Designing a minibinder against a Flavobacteriaceae response regulator

The target is a response regulator transcription factor from Flavobacteriaceae.

Target sequence: MKKSSKTAEFQLLQLIIKLRVDSKSLNYNEFIAVLNATKSLYSNKHFIEGLIQSLRMLNHTEIQNKGNLTKREKQVLILIGEGLKSVSIANKLNLSKSTIETHRKNIRKKLKLNGSDNLFTIALLFNLQYQKNISDDKS

Starting binder sequence: DEAREAKEEALAVIDEMMPPFRRQEQFLRQMLRYMRRIRRRRGAPEFDDGADEDRPFLRRQARNARHFIRILRRAKRELRREMRQ

Here is the predicted structure of the unmutated complex.
């Protein structure tokens, strides 16, 4: 009955399940705080770090549905996700580069991105979700 | 009893957790395919040459999502095995 690393993974799952069962809310920030606090207790810190990164990525994909982006901000985000430079976006939209930089700043605020989040990566996530919805909708 | 009810609720929670991680893996793999297309366009003046620098990170995150899904499946099997006692 040896269960060293699998026991740690199973204990973490039991904690997550208990929080969901005993509480009416499973808060993303509460999960991240618990995982960060327990990192030093596990010999396999890479598993914990990997789980935290997966949860952060999942949180970003769900936050974009709650961002209240303007029509222009969505246009800018789509073009960022296509890999275009700010100058090229400005030319394409017939705007100044400084206007594009302001839109990028506002997008980061509305999506609650921290300084380490790569806006291109988030924009690509947005584009893939948007393109899937258009394809499914057809109308 | 209380133990059995808790295990049934745990199975339901595990089932709720699976779809978000499956969706995440699918999106990450689509992102990797798209980045391959951007990489083919590297050097074009309108495109950012650094756009695919996140590829190794995205590969790791896809592996992490798949690994977590496997952990959830294993936990589900173990709970079902315990409930048959």
């Amino acid at each position: 009955m040896k269960k060293s690393s699998k026991t740690a993974e199973f204990q973490l799952l039991q904690l997550i399940i208990k929080l969901r069962v005993d509480s009416k809310s499973l808060n993303y920030n509460e999960f991240i705080a618990v995982l960060n606090a327990t990192k030093s207790l596990y010999s396999n810190k890479h598993f914990i770090e990997g789980l935290i990164q997966s949860l952060r990525m999942l949180n970003h994909t769900e936050i974009q549905n709650k961002g209240n982006l303007t029509k222009r901000e969505k246009q800018v985000l789509i073009l960022i996700g296509e890999g275009l430079k700010s100058v090229s976006i400005a030319n394409k939209l017939n705007l100044s580069k400084s206007t594009i930089e302001t839109h990028r700043k506002n997008i980061r605020k509305k999506l609650k991105l921290n300084g380490s989040d790569n806006l291109f990566t988030i924009a690509l996530l947005f584009n893939l979700q948007y393109q899937k919805n258009i394809s499914d909708d057809k109308s | 009893d209380e133990a059995r009810e808790a295990k049934e609720e745990a199975l339901a929670v595990i089932d709720e957790m699976m779809p978000p991680f499956r969706r995440q893996e699918q999106f990450l793999r689509q992102m990797l395919r798209y980045m391959r297309r951007i990489r083919r366009r590297r050097g074009a003046p309108e495109f950012d040459d650094g756009a695919d620098e996140d590829r190794p990170f995205l590969r790791r995150q896809a592996r992490n999502a798949r690994h977590f899904i496997r952990i959830l499946r294993r936990a589900k099997r173990e709970l079902r095995r315990e409930m048959r006692q």

Every structure and binding change described here is predicted by a computational model, and none has been observed experimentally.

1. In this model, E46R appears to leave the binder worse at binding the target. Glu46, in the loop between the binder's two helices, only grazes the target's Gly83, Leu84 and Lys85. Arginine reverses the charge beside that lysine, which may be unfavorable, but the mutant cannot be placed reliably enough to check. The starting design remains the running best.

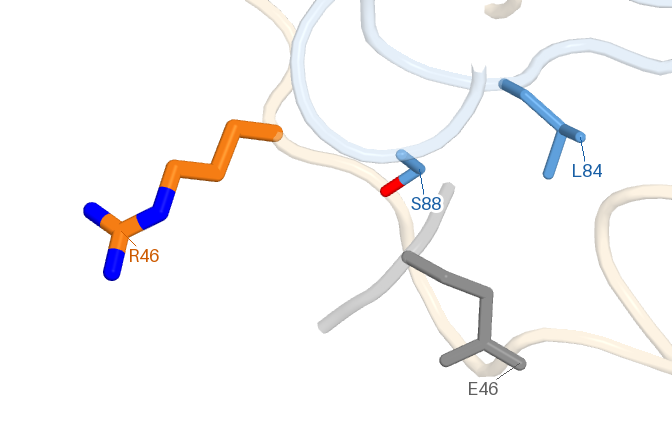
E46R is laid onto the earlier design's pose near the target's Leu84 and Ser88, with the old side chain gray, the new one orange and target residues blue. Throughout, dashed lines are the polar contacts of just the one model drawn; only those that persist from model to model count as bonds in the text.

2. Once A12R is introduced, the predicted interaction between binder and target persists about unaltered. Ala12, in the binder's first helix, has no consistent contact with the target, so there may be little to lose here. The mutant's position on the target is uncertain, however, and the mutation is not kept.

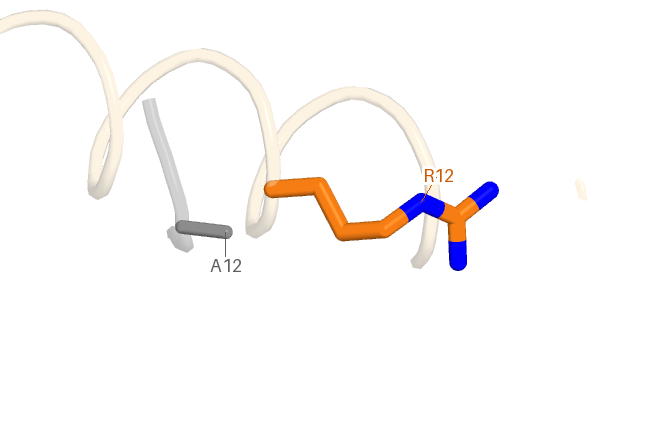
A12R is shown with no target residue near enough to draw.

3. With G50D, the binder may well bind the target more avidly, the model predicts. Neither glycine nor aspartate at this loop position makes a lasting target contact. Instead the binder shifts: its Val13 meets the target's Ile16, and its Met17 and Phe21 reach the target's Phe31. Meanwhile binder Pro20 leaves target Leu58, and binder Ile71 leaves target Glu9. Replacing a flexible glycine may restrain the loop and indirectly favor this new hydrophobic packing. This mutant becomes the running best.

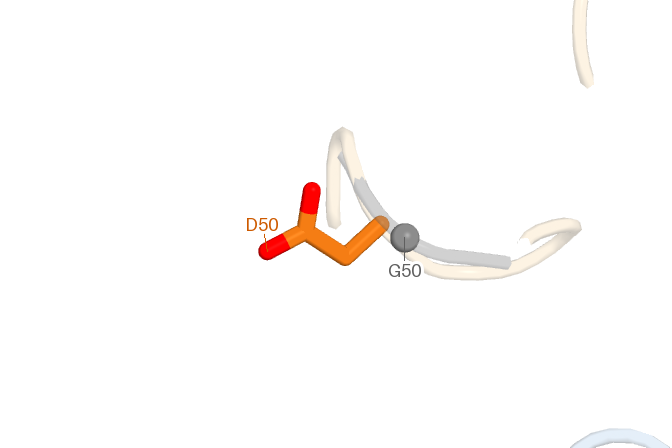
G50D is shown with no target residue within drawing range.

4. In this model, P20M appears to leave the binder no better or worse at binding the target. Pro20, in the first helix, now has no regular partner, whereas the longer methionine reaches the target's Phe31. An added hydrophobic contact does not necessarily improve a design, and proline stays.

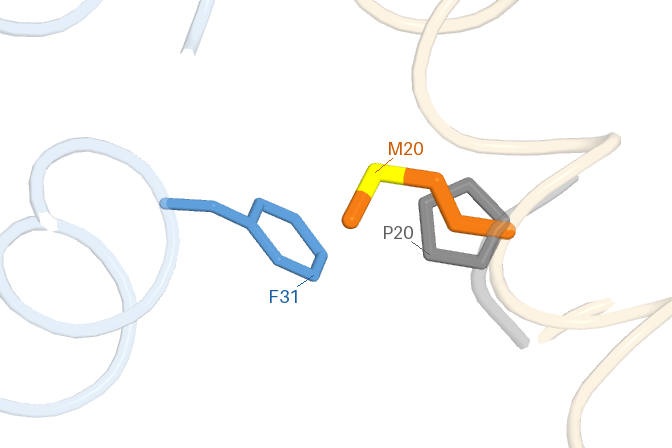
P20M is shown beside the target's Phe31.

5. Once K7Y, Q24L, L58Y and E78I are introduced together, the predicted interaction strengthens. In the binder's first helix, Tyr7 rests against the target's Ile17, where lysine had no stable contact. Leu24 keeps the glutamine's contact with target Ser54 and adds Leu55 and Leu58. In the second helix, Tyr58 lies against target Met57 and Thr121, whereas leucine only brushed Thr121. Ile78 reaches target Glu9 and Leu13, which glutamate did not engage. Among other changes, binder Gln61 gains a hydrogen bond to the backbone of target Leu51, while binder Asp54 loses one to target Thr121. Covering more nonpolar surface plausibly explains the gain, but no single mutation can take the credit. All four enter the running best.

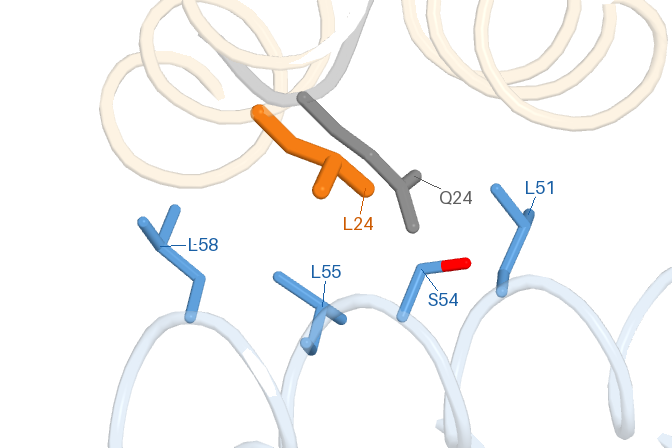
Q24L is shown among the target's Leu51, Ser54, Leu55 and Leu58.

6. With F68L, the binder is expected to bind the target far less avidly. Phe68, in the second helix, sits in a hydrophobic pocket formed by the target's Leu35, Tyr42, Phe47, Ile48 and Leu51. The leucine mutant has no dependable modelled complex. Leucine is also nonpolar, but it probably lacks the size and flat aromatic face needed to fill this space. Phe68 is retained.

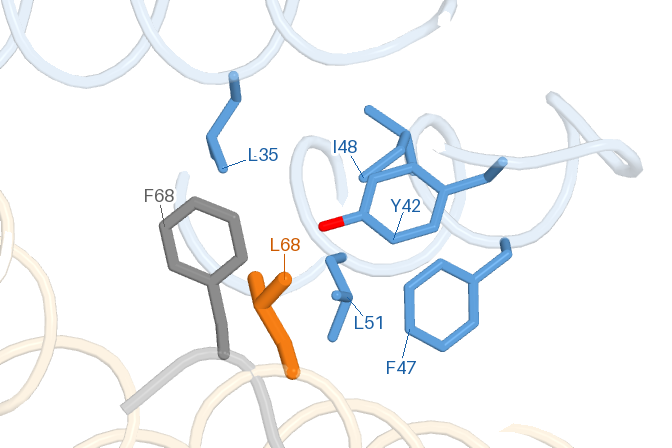
F68L is shown with the target's Leu35, Tyr42, Phe47, Ile48 and Leu51.

7. In this model, R74L appears to leave the binder worse at binding the target. Arg74, in the second helix, lies along the target's Glu9 and forms a salt bridge with it. Leucine is shorter and uncharged, and does neither, which likely accounts for the decline. A new salt bridge between binder Arg42 and target Glu82 comes with other lost contacts and does not rescue the mutant. Arg74 stays.

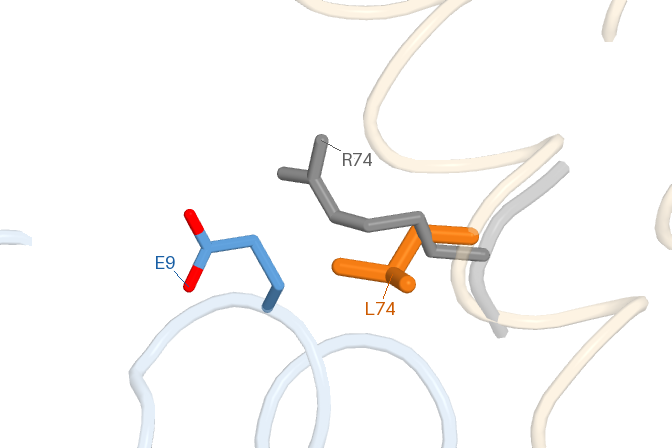
R74L is shown next to the target's Glu9.

8. Once Q30N is introduced, the computed interaction weakens. Gln30, in the first helix, leans on the target's Leu128. Asparagine has the same amide group but is one methylene shorter and scarcely reaches that leucine, suggesting that length matters here. The binder's loop also loses contacts with target Leu84 and Ser88, so the cause may not be purely local. The running best is unchanged.

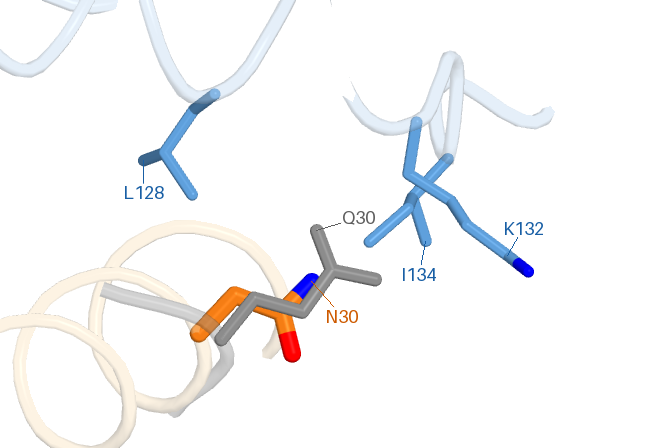
Q30N is shown near the target's Leu128, Lys132 and Ile134.

9. With E46M, the binder is predicted to bind the target far less avidly. In the running best, loop residue Glu46 rests on the target's Leu84 and makes backbone hydrogen bonds with Lys85 and Ser88. Methionine could in principle preserve these, yet no reliable arrangement emerges. Since arginine also fared worse, the negative charge near target Lys85 may help position the loop. Glu46 is kept.

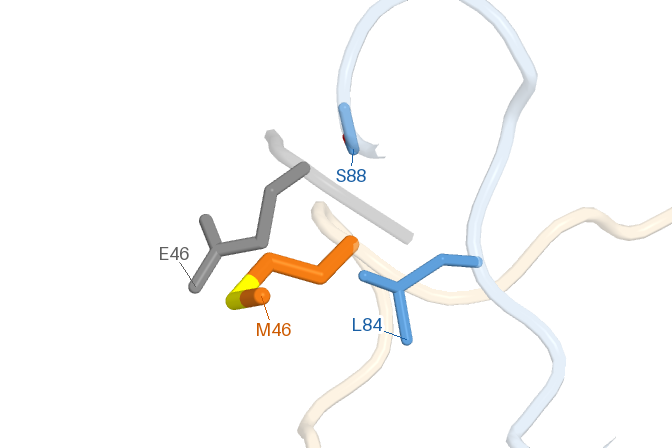
E46M is shown near the target's Leu84 and Ser88.

10. In this model, A10Q appears to leave the binder about as good at binding the target as before. Alanine and glutamine both contact the target's Ile17 from the first helix, although the mutant loses the contacts of binder Tyr7 with Ile17 and of binder Glu16 with target Ser25. The site seems to accept a larger polar residue without benefiting from it. Ala10 stays.

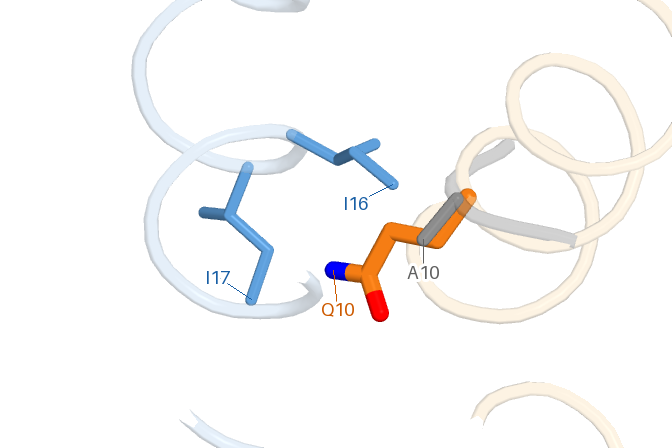
A10Q is shown beside the target's Ile16 and Ile17.

11. Once D48E is introduced, the predicted interaction weakens sharply. Both residues form a backbone-to-backbone hydrogen bond from the binder's loop to the target's Gly83, and glutamate additionally touches Lys85. Farther away, binder Tyr7, Met17 and Phe68 lose contact with target Ile17, Val34 and Ile48, respectively. The local contacts do not explain so large a drop, though the longer side chain might alter the loop's shape. Asp48 is retained.

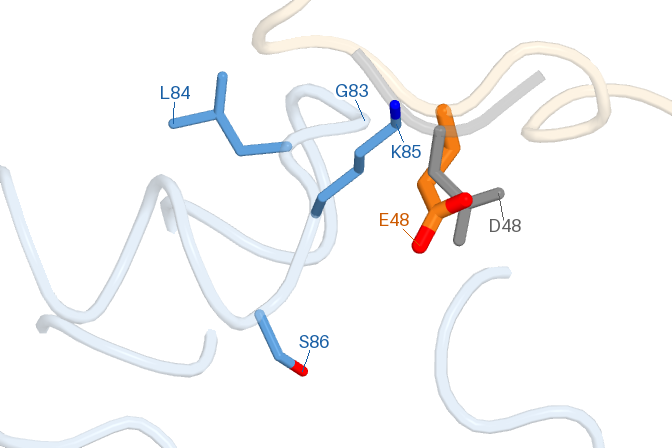
D48E is shown along the target's Gly83, Leu84, Lys85 and Ser86.

12. With F57Q, the binder may well bind the target less avidly, according to the model. Phe57, in the second helix, covers Gly50 and Gln53 on a target helix, whereas glutamine makes no persistent contact. Glycine has no side chain, so it leaves an exposed patch of helix that probably suits a flat ring better than a flexible amide. The mutation is dropped.

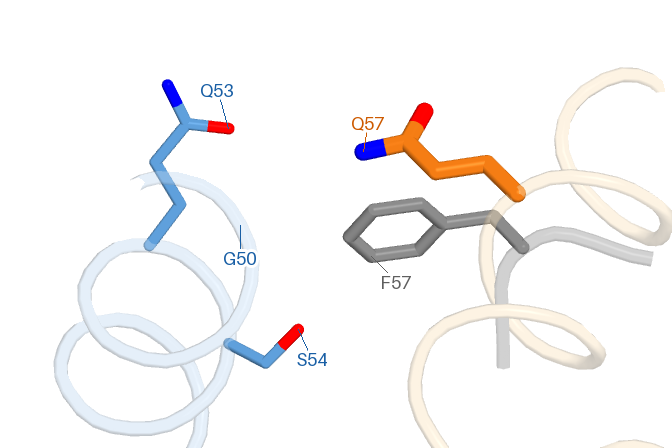
F57Q is shown opposite the target's Gly50, Gln53 and Ser54.

13. In this model, A6L, A10K, M17K and D54P together appear to leave the binder much worse at binding the target, and its placement becomes uncertain. Before mutation, Ala6 grazes and Ala10 contacts the target's Ile17, Met17 lies against target Phe31 and Val34, and Asp54 hydrogen-bonds to target Asn118. Lys17 would bring a charge to a hydrophobic patch, while Pro54 would remove a hydrogen-bonding side chain and could distort the second helix. These explanations cannot be separated from the effects of the other two mutations, and none of the four is kept.

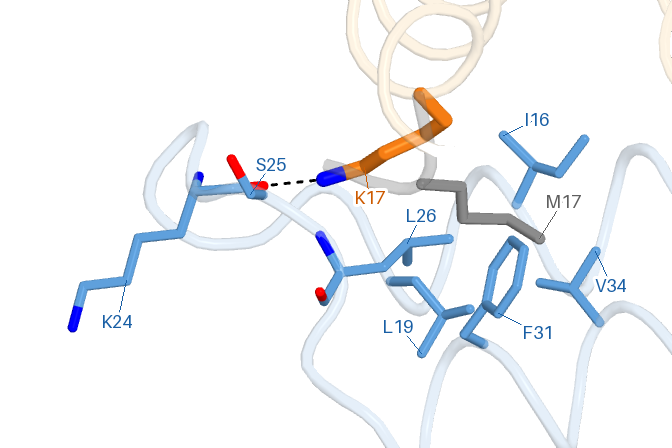
M17K is shown amid target residues including Ile16, Leu26, Phe31 and Val34.

14. Once F57A is introduced, the computed interaction weakens greatly, with no trustworthy structure for the complex. Alanine leaves only a methyl group in place of the ring that covered the target's Gly50 and Gln53. It fares worse than glutamine did, consistent with a need for bulk and preferably an aromatic face. Phe57 stays.

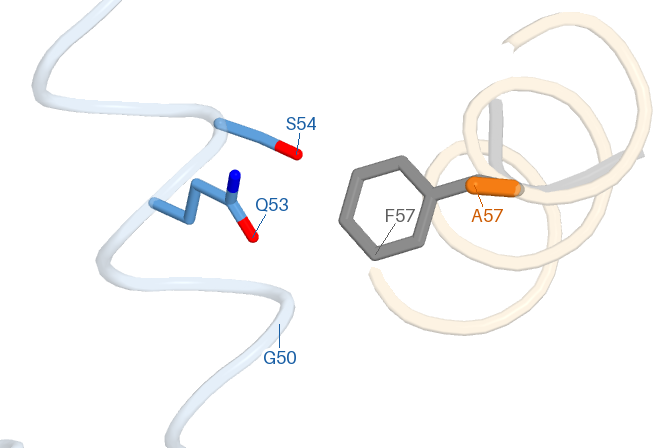
F57A is shown facing the target's Gly50, Gln53 and Ser54.

15. With A65R, the binder is expected to bind the target much less avidly. Ala65, in the second helix, makes only slight contact with the target's Leu51, and the arginine mutant cannot be positioned with confidence. Slight contact need not mean spare room: a long, charged side chain may crowd this nonpolar part of the interface. Alanine is retained.

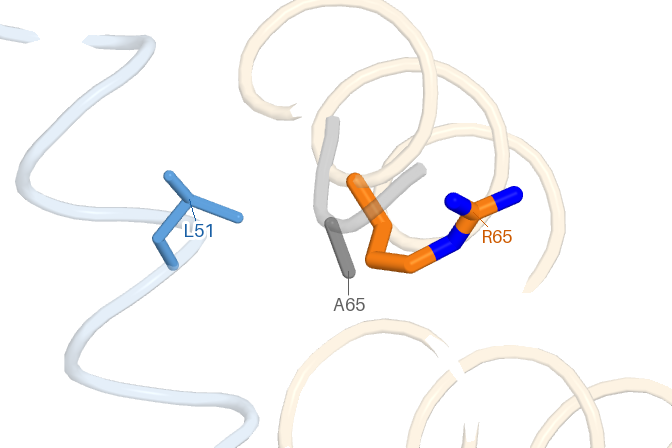
A65R is shown near the target's Leu51.

16. In this model, L28P appears to leave the binder far worse at binding the target, with no well-defined complex. Leu28 only skims the target's Met57, so losing that contact seems too small a cause. More likely proline, which lacks a backbone NH, disrupts the first helix between the binder's interface residues Leu24 and Met31. The running best stands.

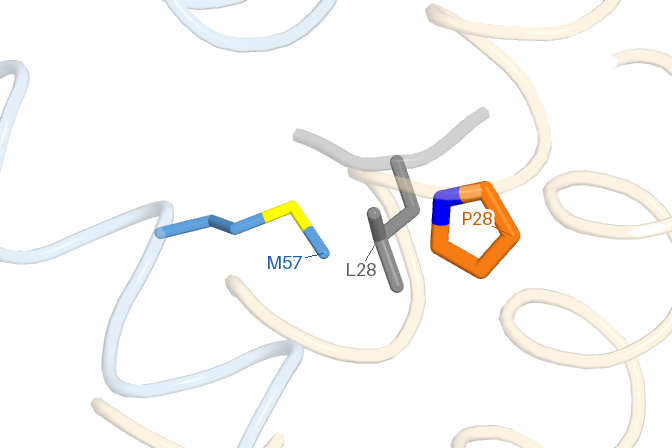
L28P is shown beside the target's Met57.

17. Once P45N, Q61E, L72I and A75N are introduced together, the predicted interaction weakens severely, and the binder has no reliable placement. In the running best, Pro45 and Leu72 lightly touch the target's Lys85 and Leu12, respectively. Gln61 contacts target Gly50 and hydrogen-bonds to the backbone of Leu51, and Ala75 meets target Leu13. Glutamate cannot donate a side-chain hydrogen bond as glutamine can, and Asn75 would put a polar group against a leucine. Either could contribute, but neither is tested alone. The set is discarded.

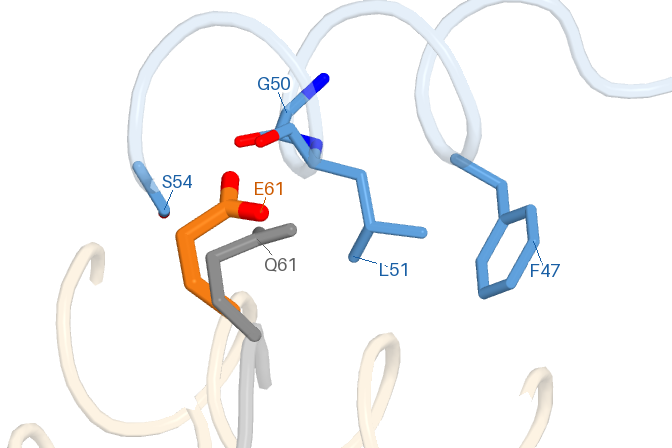
Q61E is shown with the target's Phe47, Gly50, Leu51 and Ser54.

18. With P45S, F47H, D48E and I78L, the binder is predicted to bind the target far less avidly, and its position is unresolved. Three mutations fall in the loop, where Pro45 brushes the target's Lys85, Phe47 rests on Leu84 and Asp48 bonds to the Gly83 backbone. The fourth reshapes the side chain contacting target Glu9 and Leu13. D48E alone already caused a large decline, so this result says little about the other three. None is carried forward.

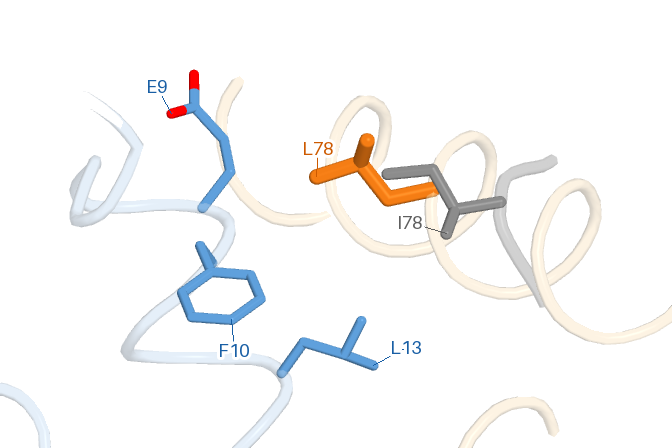
I78L is shown near the target's Glu9, Phe10 and Leu13.

19. In this model, E16R appears to leave the binder far better at binding the target. Glu16, in the first helix, touches the target's Ser25 and hydrogen-bonds to the backbone of Leu26. Arginine instead lies against Ser23 in the same target loop and bonds to its backbone. The binder's Glu9 also gains hydrogen bonds to Ser23, despite coming close to the like charge of target Asp22. Arginine's reach and hydrogen-bond donors may help secure this loop. This mutant becomes the running best.

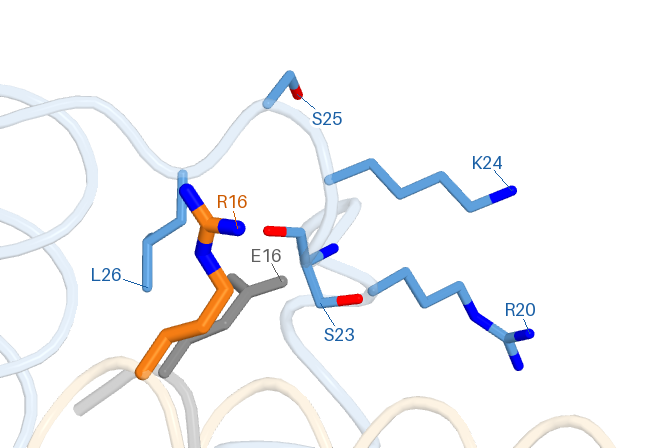
E16R is shown with the target's Arg20, Ser23, Lys24, Ser25 and Leu26.

The best design overall carries K7Y, E16R, Q24L, G50D, L58Y and E78I. It is predicted to bind far better than the starting design, and its interface is modelled with confidence.

Final binder sequence: DEAREAYEEALAVIDRMMPPFRRLEQFLRQMLRYMRRIRRRRGAPEFDDDADEDRPFYRRQARNARHFIRILRRAKRILRREMRQ

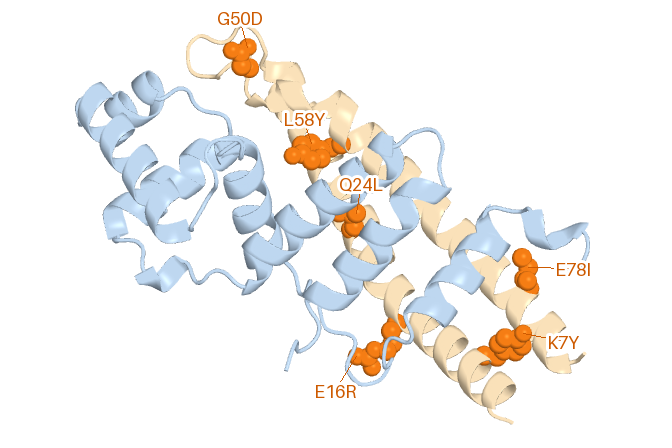
The whole final complex is shown with the target pale blue, the binder pale orange and side chains that differ from the start as orange spheres.

For this target, the predictions favor broad hydrophobic coverage from both binder helices. The clearest preferences are for aromatic rings: Phe68 in the pocket around target Tyr42, Phe47 and Leu51, and Phe57 over target Gly50 and Gln53. Binder Met17 and Phe21 cover target Phe31, while Met31, Tyr34 and Met35 meet the target helix bearing Leu124, although these positions are not tested individually. Tyr7, Leu24, Tyr58 and Ile78 extend the coverage and are supported as a group.

Among the binder's polar positions, the predictions favor Arg16 at the target's Ser23 loop, Arg74 against target Glu9, and a side chain with glutamine's reach at position 30. The binder's loop, which hydrogen-bonds to the backbone of target Gly83 and Lys85, does best with Glu46, Asp48 and Asp50.

The predictions argue against shrinking the aromatic residues at binder positions 57 and 68, placing a bulky charged residue at 65, or putting proline at 28. They also warn against assuming that a conservative mutation is harmless, since a single methylene added at position 48 or removed at position 30 lowers predicted binding.